# Mutating a minibinder against a DUF695 domain-containing protein

The target is a DUF695 domain-containing protein from Burkholderiaceae.

Target sequence: MGILKWLTVTLAFAACTAASAAPEEKAWEVLAAKDSAGNVRRIVRYRSDLPTWVQKASFASLVVISWPSGSPGGMPTKSESEQHYAFEDSLQAAEEWERTAVLAAAVTGEGKVQWHFLARSHDEFMRVLNKTLQGKPRLPITISLEKDPQWSNYRSFAGAR

Starting binder, 63 residues: MSEIEIRLSKNIVLRVVLDDDNEIRLRITMRRRPDGTVVVRVNDANGNIYEVDIEDLSEEDLR

Modelled complex:
């Protein structure tokens, strides 16, 4: 019964202990859609709870970064996925990243990956992005900068069924 | 039968094997217990619950 046959968690760690005063929970929803042939054509991963410091009044900027896939209509290859995650990780590892933006959703498939960020401002986001990319080969990304003070984009993920 | 990877953080990736249904929805939570272990809980659309306990995670691993 159910759609999940088994679950495997893959971990790669160097253990490092830090004191934590209280547990903090993170939550996501993942939606996967298949085409008529049974192949996964689209995966949406979105944060179903946002950190308490992410509030509409302060995070009214929407940034969508798109990275096209080499595969003509499908999912990224393993090599492409590794590059996408390396980009995602490097952006979120920046010292200035904390409290600048949150990755609210990532959509994979139909020939691309799109990252949807809630940000304090377009200027702050772009400064962190440009610093992260400094000195690196040009990435095949397209960046959309929009105002979304009602969080209509995020609500479309969180309210969709 | 399909398999997807879901990245929860820098060093935590779930691999999920899907049956042949046309639409799959998962609810995933991750929290740290007082003893320092991390629990990843996955609820599928039929209400089944899967939990995995993970030890020795740093705060960076959870970002």
């Amino acid at each position: 019964m159910g759609i999940l046959k088994w679950l495997t968690v893959t971990l790669a760690f160097a253990a490092c202990t830090a004191a934590s005063a209280a547990p903090e929970e993170k939550a996501w929803e993942v939606l996967a859609a298949k085409d008529s042939a049974g192949n996964v054509r689209r995966i949406v991963r979105y944060r179903s709870d946002l950190p308490t410091w992410v509030q509409k009044a302060s995070f009214a900027s929407l940034v969508v970064i798109s990275w096209p896939s080499g595969s003509p209509g499908g999912m990224p290859t393993k090599s492409e996925s590794e590059q996408h995650y390396a980009f995602e990780d490097s952006l979120q590892a920046a010292e200035e990243w904390e409290r600048t933006a949150v990755l609210a959703a990532a959509v994979t498939g139909e020939g691309k990956v799109q990252w949807h960020f809630l940000a304090r401002s377009h200027d702050e986001f772009m400064r962190v992005l440009n610093k992260t990319l400094q000195g690196k080969p040009r990435l095949p990304i397209t960046i959309s900068l929009e105002k979304d003070p009602q969080w209509s984009n995020y609500r479309s993920f969180a309210g969709a069924r | 039968m399909s398999e997807i990877e879901i990245r929860l953080s820098k060093n935590i990736v779930l691999r999920v094997v899907l049956d042949d249904d046309n639409e799959i929805r998962l609810r995933i939570t991750m929290r740290r217990r007082p003893d320092g272990t991390v629990v990843v809980r996955v609820n599928d659309a039929n209400g089944n619950i899967y939990e995995v306990d993970i030890e020795d995670l740093s705060e960076e691993d959870l970002r």

All structures and binding outcomes here are computed, not measured.

The binder pairs its strands with two stretches of the target. Its second strand runs along target residues Lys5 to Thr10, and its third along Lys26 to Ala32. Its first strand lies against target Trp28, Val30 and Arg45 and reaches a helix bearing Tyr85 and Asp89.

Each variant is built from and compared with the working design, which is replaced only when a variant improves on it. Mutations always refer to the binder.

## Arg31→Lys

Binder Arg31, in the third strand, rests against target Glu25. In the prediction, lysine seems to leave binding unchanged. It makes the same contact, so either long, positive side chain appears to serve.

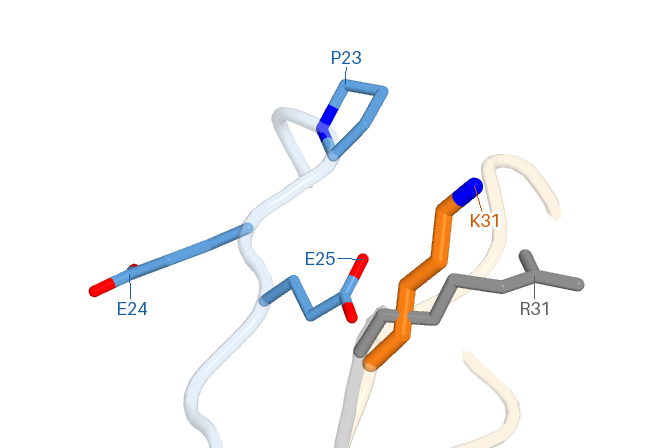
Arg31→Lys near target Pro23, Glu24 and Glu25, with the old side chain gray, the new one orange and target residues blue. These views use one predicted model apiece and draw its polar contacts as dashes; the text follows the consensus of the predictions, so the two can differ.

## Ile6→Ala and Leu8→Glu

In the binder's first strand, Ile6 touches target Val30 and Leu8 touches target Trp28. Once both are mutated, the predicted interaction is severely undermined, and no reliable complex emerges. Shrinking one hydrophobic side chain and charging the other could each be responsible.

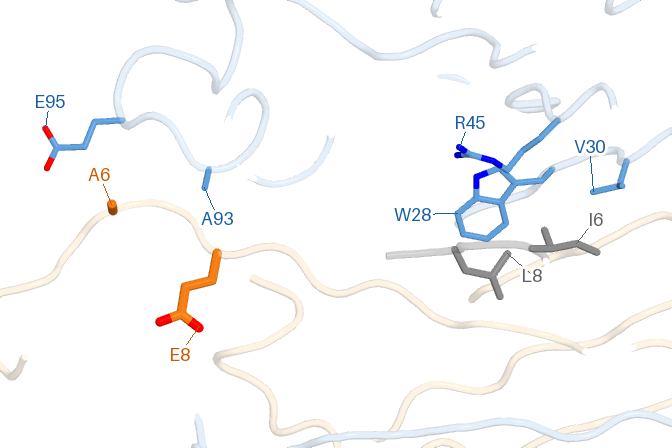
Ile6→Ala and Leu8→Glu, overlaid on the earlier pose, near target Trp28, Val30 and Arg45.

## Leu26→Ile and Leu62→Ala

Binder Leu26 pairs its backbone with target Val30, while Leu62, near the chain's end, hydrogen-bonds to target Lys26. Predicted binding deteriorates. Ile26 keeps the pairing and adds packing against Val30, but Ala62 has no consistent contact. The cost could lie in that loss or in isoleucine's different shape.

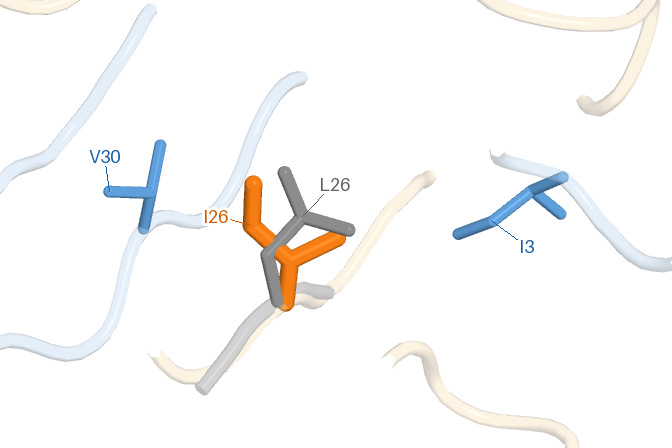
Leu26→Ile near target Ile3 and Val30.

## Leu8→Glu

Here the binder residue lying against target Trp28 changes alone. With glutamate, modelled binding comes out far weaker, with no dependable pose. This mutation is therefore enough to explain the earlier collapse, probably because burying a charge against an aromatic ring is costly.

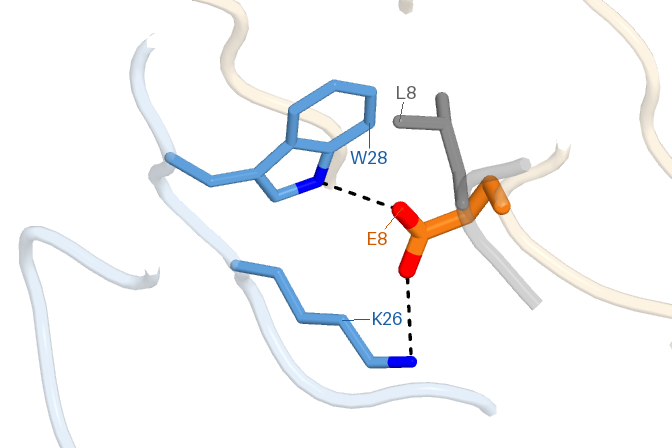
Leu8→Glu near target Lys26 and Trp28.

## Ile28→Val and Asn46→Asp

Binder Ile28 both pairs with and packs against target Trp28; Asn46, in a loop, only grazes the target's first residues. These mutations are predicted to make the design bind worse. Val28 retains the backbone bond but loses the packing, while Asp46 remains marginal. The shorter valine is a plausible cause, though it is not tested alone.

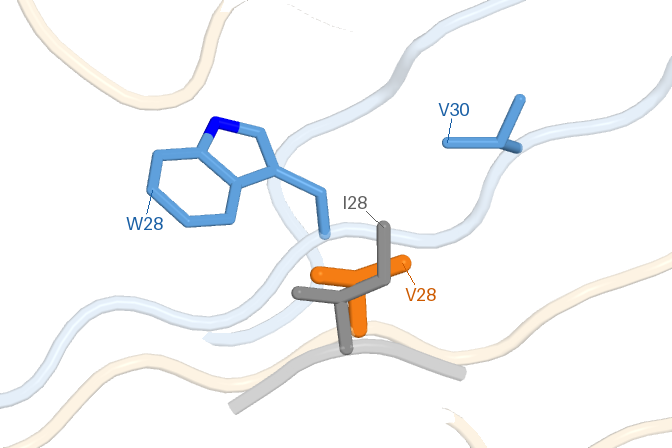
Ile28→Val near target Trp28 and Val30.

## Val13→Arg

Binder Val13, in the second strand, forms a backbone hydrogen bond with target Thr10. Arginine seems to help predicted binding, and this variant becomes the working design. Arg13 reaches the target helix, lying against Tyr85 and forming a salt bridge with Asp89, while binder Arg7 gains a bridge to target Glu88. A long, positive side chain likely suits this acidic patch, which valine cannot reach.

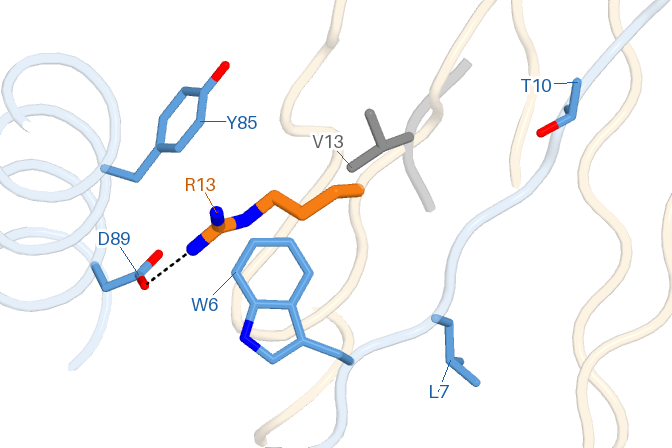
Val13→Arg near target Thr10, Tyr85 and Asp89.

## Ile6→Val and Asp61→Glu

Binder Ile6 sits against target Val30, and Asp61 has no regular partner. With both replaced, the modelled interaction is weakened. Val6 still touches Val30 and Glu61 stays free, but binder Arg7 loses its backbone bond to target Arg45. The smaller valine may seat the first strand less well.

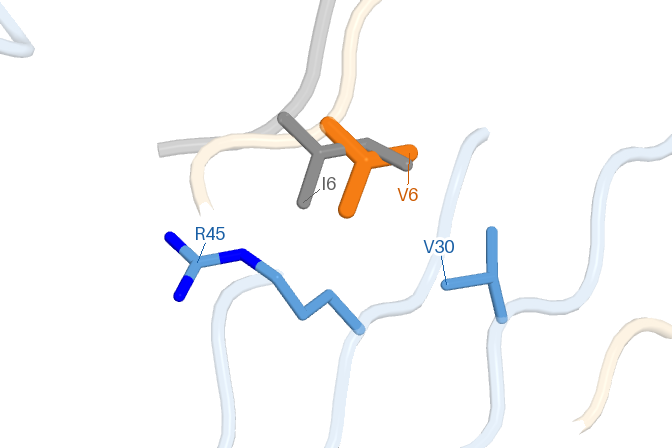
Ile6→Val near target Val30 and Arg45.

## Leu26→Asn and Arg41→Trp

Binder Leu26 pairs with target Val30, whereas Arg41, in the fourth strand, makes no lasting target contact. Predicted binding falls sharply, and the model finds no convincing placement. Polar asparagine may be unsuited to hydrophobic surroundings, or bulky tryptophan may disturb the binder's sheet.

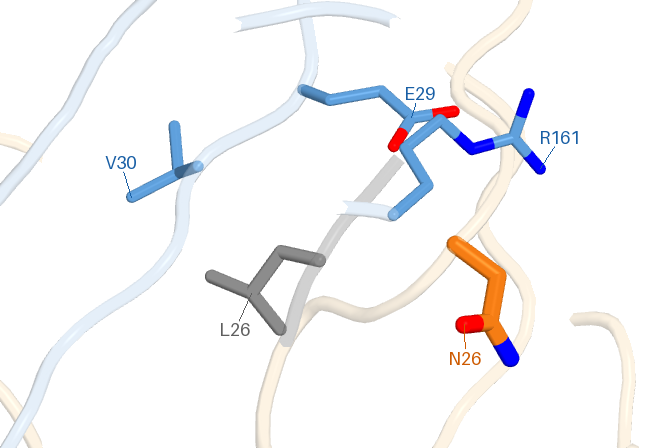
Leu26→Asn, overlaid on the earlier pose, near target Glu29, Val30 and Arg161.

## Ile54→Trp

Binder Ile54, in the fifth strand, touches target Val9 and Leu11 in the starting design, though not consistently in the working design. With tryptophan, computed binding comes out much weaker, and no trustworthy pose remains. Lost contacts cannot explain this; perhaps the large rings have no room.

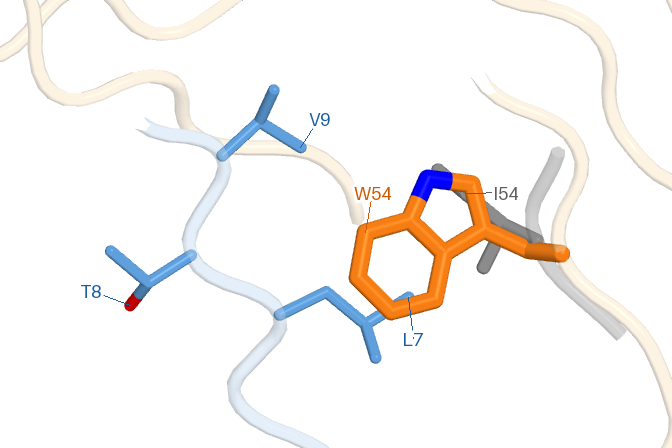
Ile54→Trp, overlaid on the earlier pose, near target Leu7, Thr8 and Val9.

## Glu5→Asn and Arg27→Phe

Binder Glu5 contacts target Tyr85, and Arg27 forms a salt bridge with target Glu29. Mutating both is expected to make the design bind worse. The pose shifts, Asn5 disengages, and Phe27 touches Glu29 without pairing charges. Binder Arg13 also leaves Tyr85, suggesting a looser hold on the helix, but neither mutation can be singled out.

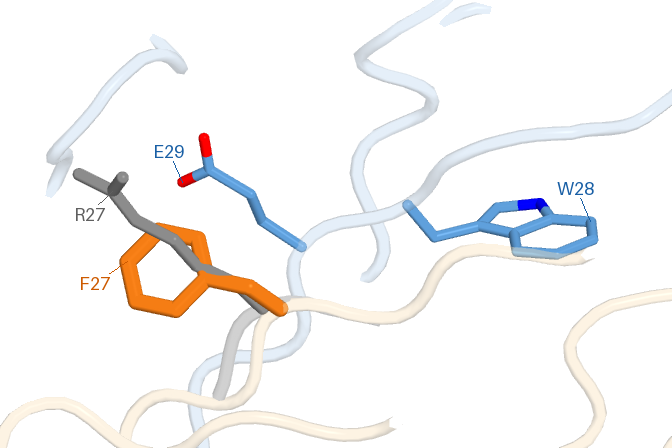
Arg27→Phe near target Trp28 and Glu29, with the old binder overlaid on the new pose.

## Arg15→Ser

Binder Arg15 lies close to the like charge of target Lys78. Serine appears neutral for predicted binding. It removes that repulsion and bonds through its backbone to target Thr8, while binder Arg27 loses its bridge to target Glu29. These changes may offset one another, or each may matter little.

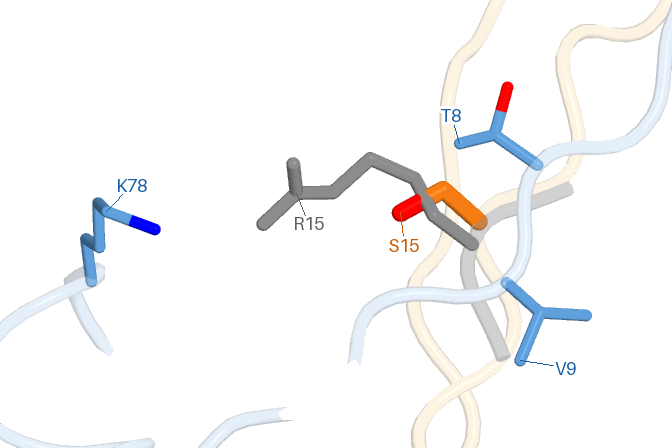
Arg15→Ser near target Thr8, Val9 and Lys78.

## Leu26→Val and Arg41→Ala

Binder Leu26 again starts paired with target Val30, and Arg41 without a stable partner. Once both are replaced, the computed interaction is weaker. Val26 keeps the pairing and packs against Val30, and Ala41 stays uninvolved, but the pose shifts and first-strand contacts rearrange. All three replacements of Leu26 accompany losses, which suggests that leucine fits best, although each comes with a second mutation.

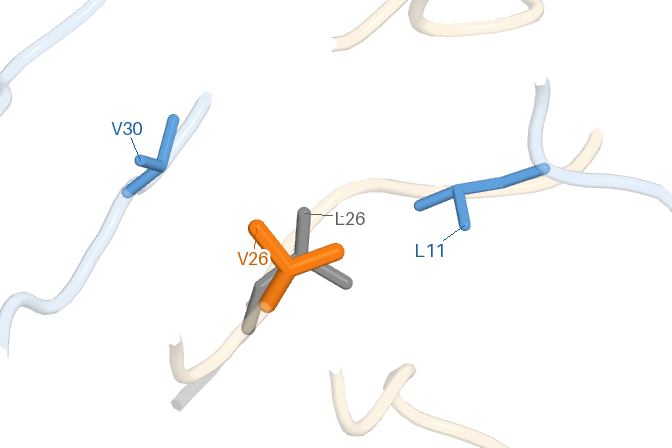
Leu26→Val near target Leu11 and Val30.

## Leu57→Asp

Binder Leu57 occupies a loop and has no persistent target contact. Modelled binding deteriorates greatly with aspartate. Asp57 meets target Ala14 and Ala15, but the pose moves and binder Arg7 loses contacts with target Arg45 and Glu88. Leucine may support the binder's own structure in a way that a charged residue cannot.

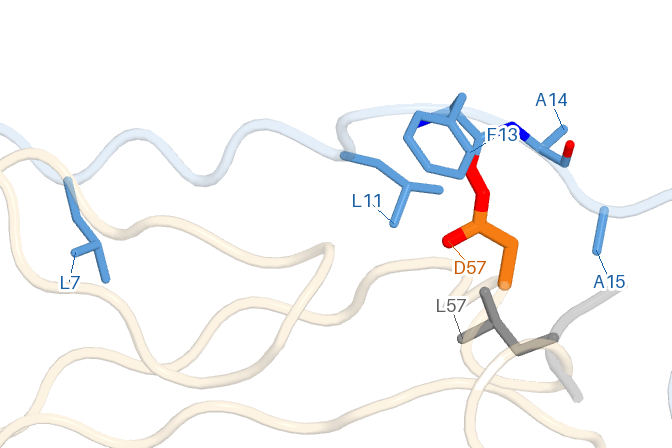
Leu57→Asp near target Leu11, Phe13, Ala14 and Ala15.

## Asn11→Ala and Ile24→Leu

Binder Asn11, in a loop, has no regular contact in the working design; Ile24 pairs with and packs against target Ala32. With both mutations, predicted binding comes out stronger, giving a new working design. Ala11 forms a backbone bond with target Ala12, and Leu24 keeps its Ala32 pairing while packing against target Ile3. Binder Val17 also gains a backbone bond to target Trp6. Longer strand pairing and better hydrophobic fit may both contribute.

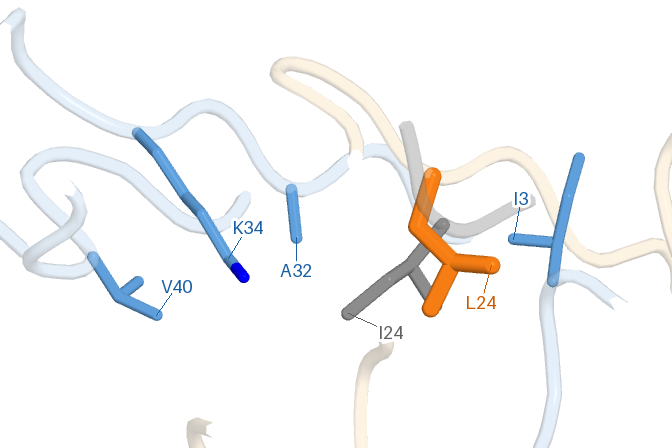
Ile24→Leu near target Ile3, Ala32, Lys34 and Val40.

## Val17→Glu

Binder Val17 pairs with and lies against target Lys5 and Trp6. With glutamate, the design is predicted to bind about equally well. Glu17 preserves those contacts and adds a hydrogen bond to Trp6. The position probably works mainly through its backbone, with enough exposure to tolerate a charge.

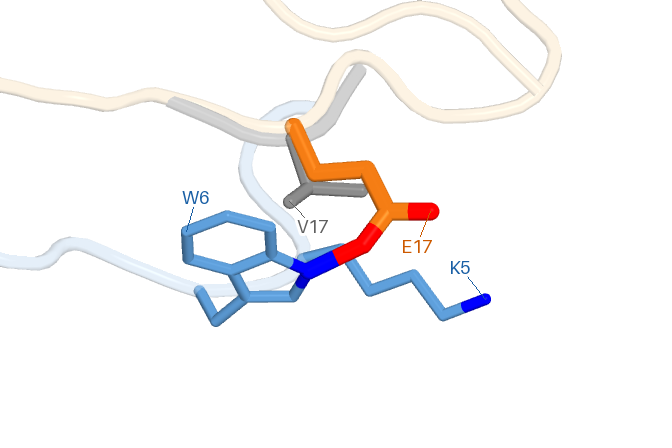
Val17→Glu near target Lys5 and Trp6.

## Met30→Leu and Asp61→Glu

Binder Met30 pairs with target Lys26 and packs against Trp28, while Asp61 brushes target Ala14. Together the mutations seem to have little effect on predicted binding. Leu30 keeps both contacts, apparently an adequate hydrophobic substitute, and Glu61 touches target Phe13. This tolerance of Glu61 points toward Ile6→Val as the earlier liability, although the background differs.

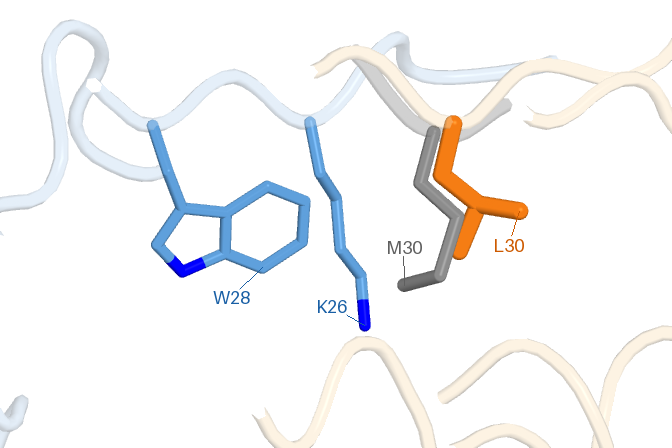
Met30→Leu near target Lys26 and Trp28.

## Leu62→Trp

Binder Leu62 makes a backbone hydrogen bond to target Lys26. Once tryptophan is introduced, the predicted interaction is undermined. Trp62 hydrogen-bonds to target Glu24 and packs against Glu24 and Lys26, but the original bond disappears, as does the pairing of binder Val17 with target Trp6. Ala62 also lacks the Lys26 bond, so leucine may position the tail better than either replacement.

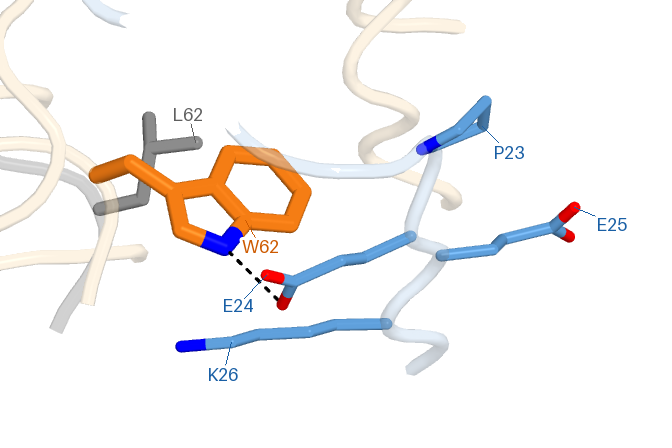
Leu62→Trp near target Glu24, Glu25 and Lys26.

## The final design

The best design overall carries Val13→Arg, Asn11→Ala and Ile24→Leu. It is predicted to bind far better than the starting design, with a confidently modelled interface.

Final sequence: MSEIEIRLSKAIRLRVVLDDDNELRLRITMRRRPDGTVVVRVNDANGNIYEVDIEDLSEEDLR

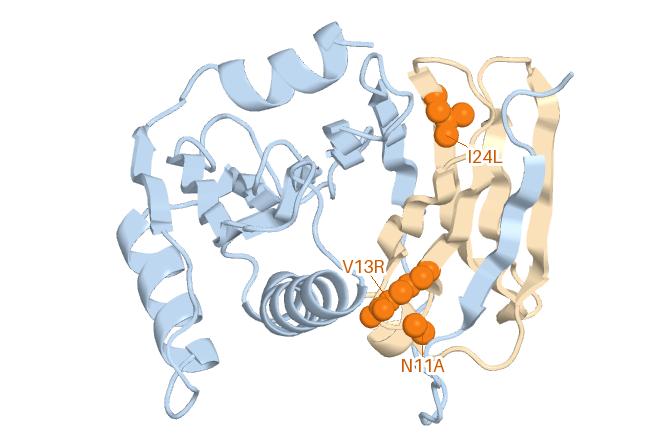
The final complex, with the target pale blue, the binder pale orange and side chains that differ from the start shown as orange spheres.

## What the target wants from a binder

The predictions favor backbone pairing along both target stretches, supported by closely fitted hydrophobic side chains. Binder Leu8, Ile28 and methionine or leucine at position 30 cover target Trp28, and binder Ile6 meets target Val30. Leucine is favored at binder positions 26 and 62, and Leu24 with Ala11 is favored as a pair.

The target helix appears to want long, positive side chains. In the final model, binder Arg7 bridges to target Glu88 and Asp89, and Arg13 rests against Tyr85, though its own salt bridge does not persist. Binder positions 15, 17 and 31 tolerate the substitutions tried.

The predictions argue against a negative charge at binder position 8 or 57, tryptophan at 54 or 62 and, more tentatively, smaller side chains at 6 and 28. A residue with little target contact is not necessarily free to change.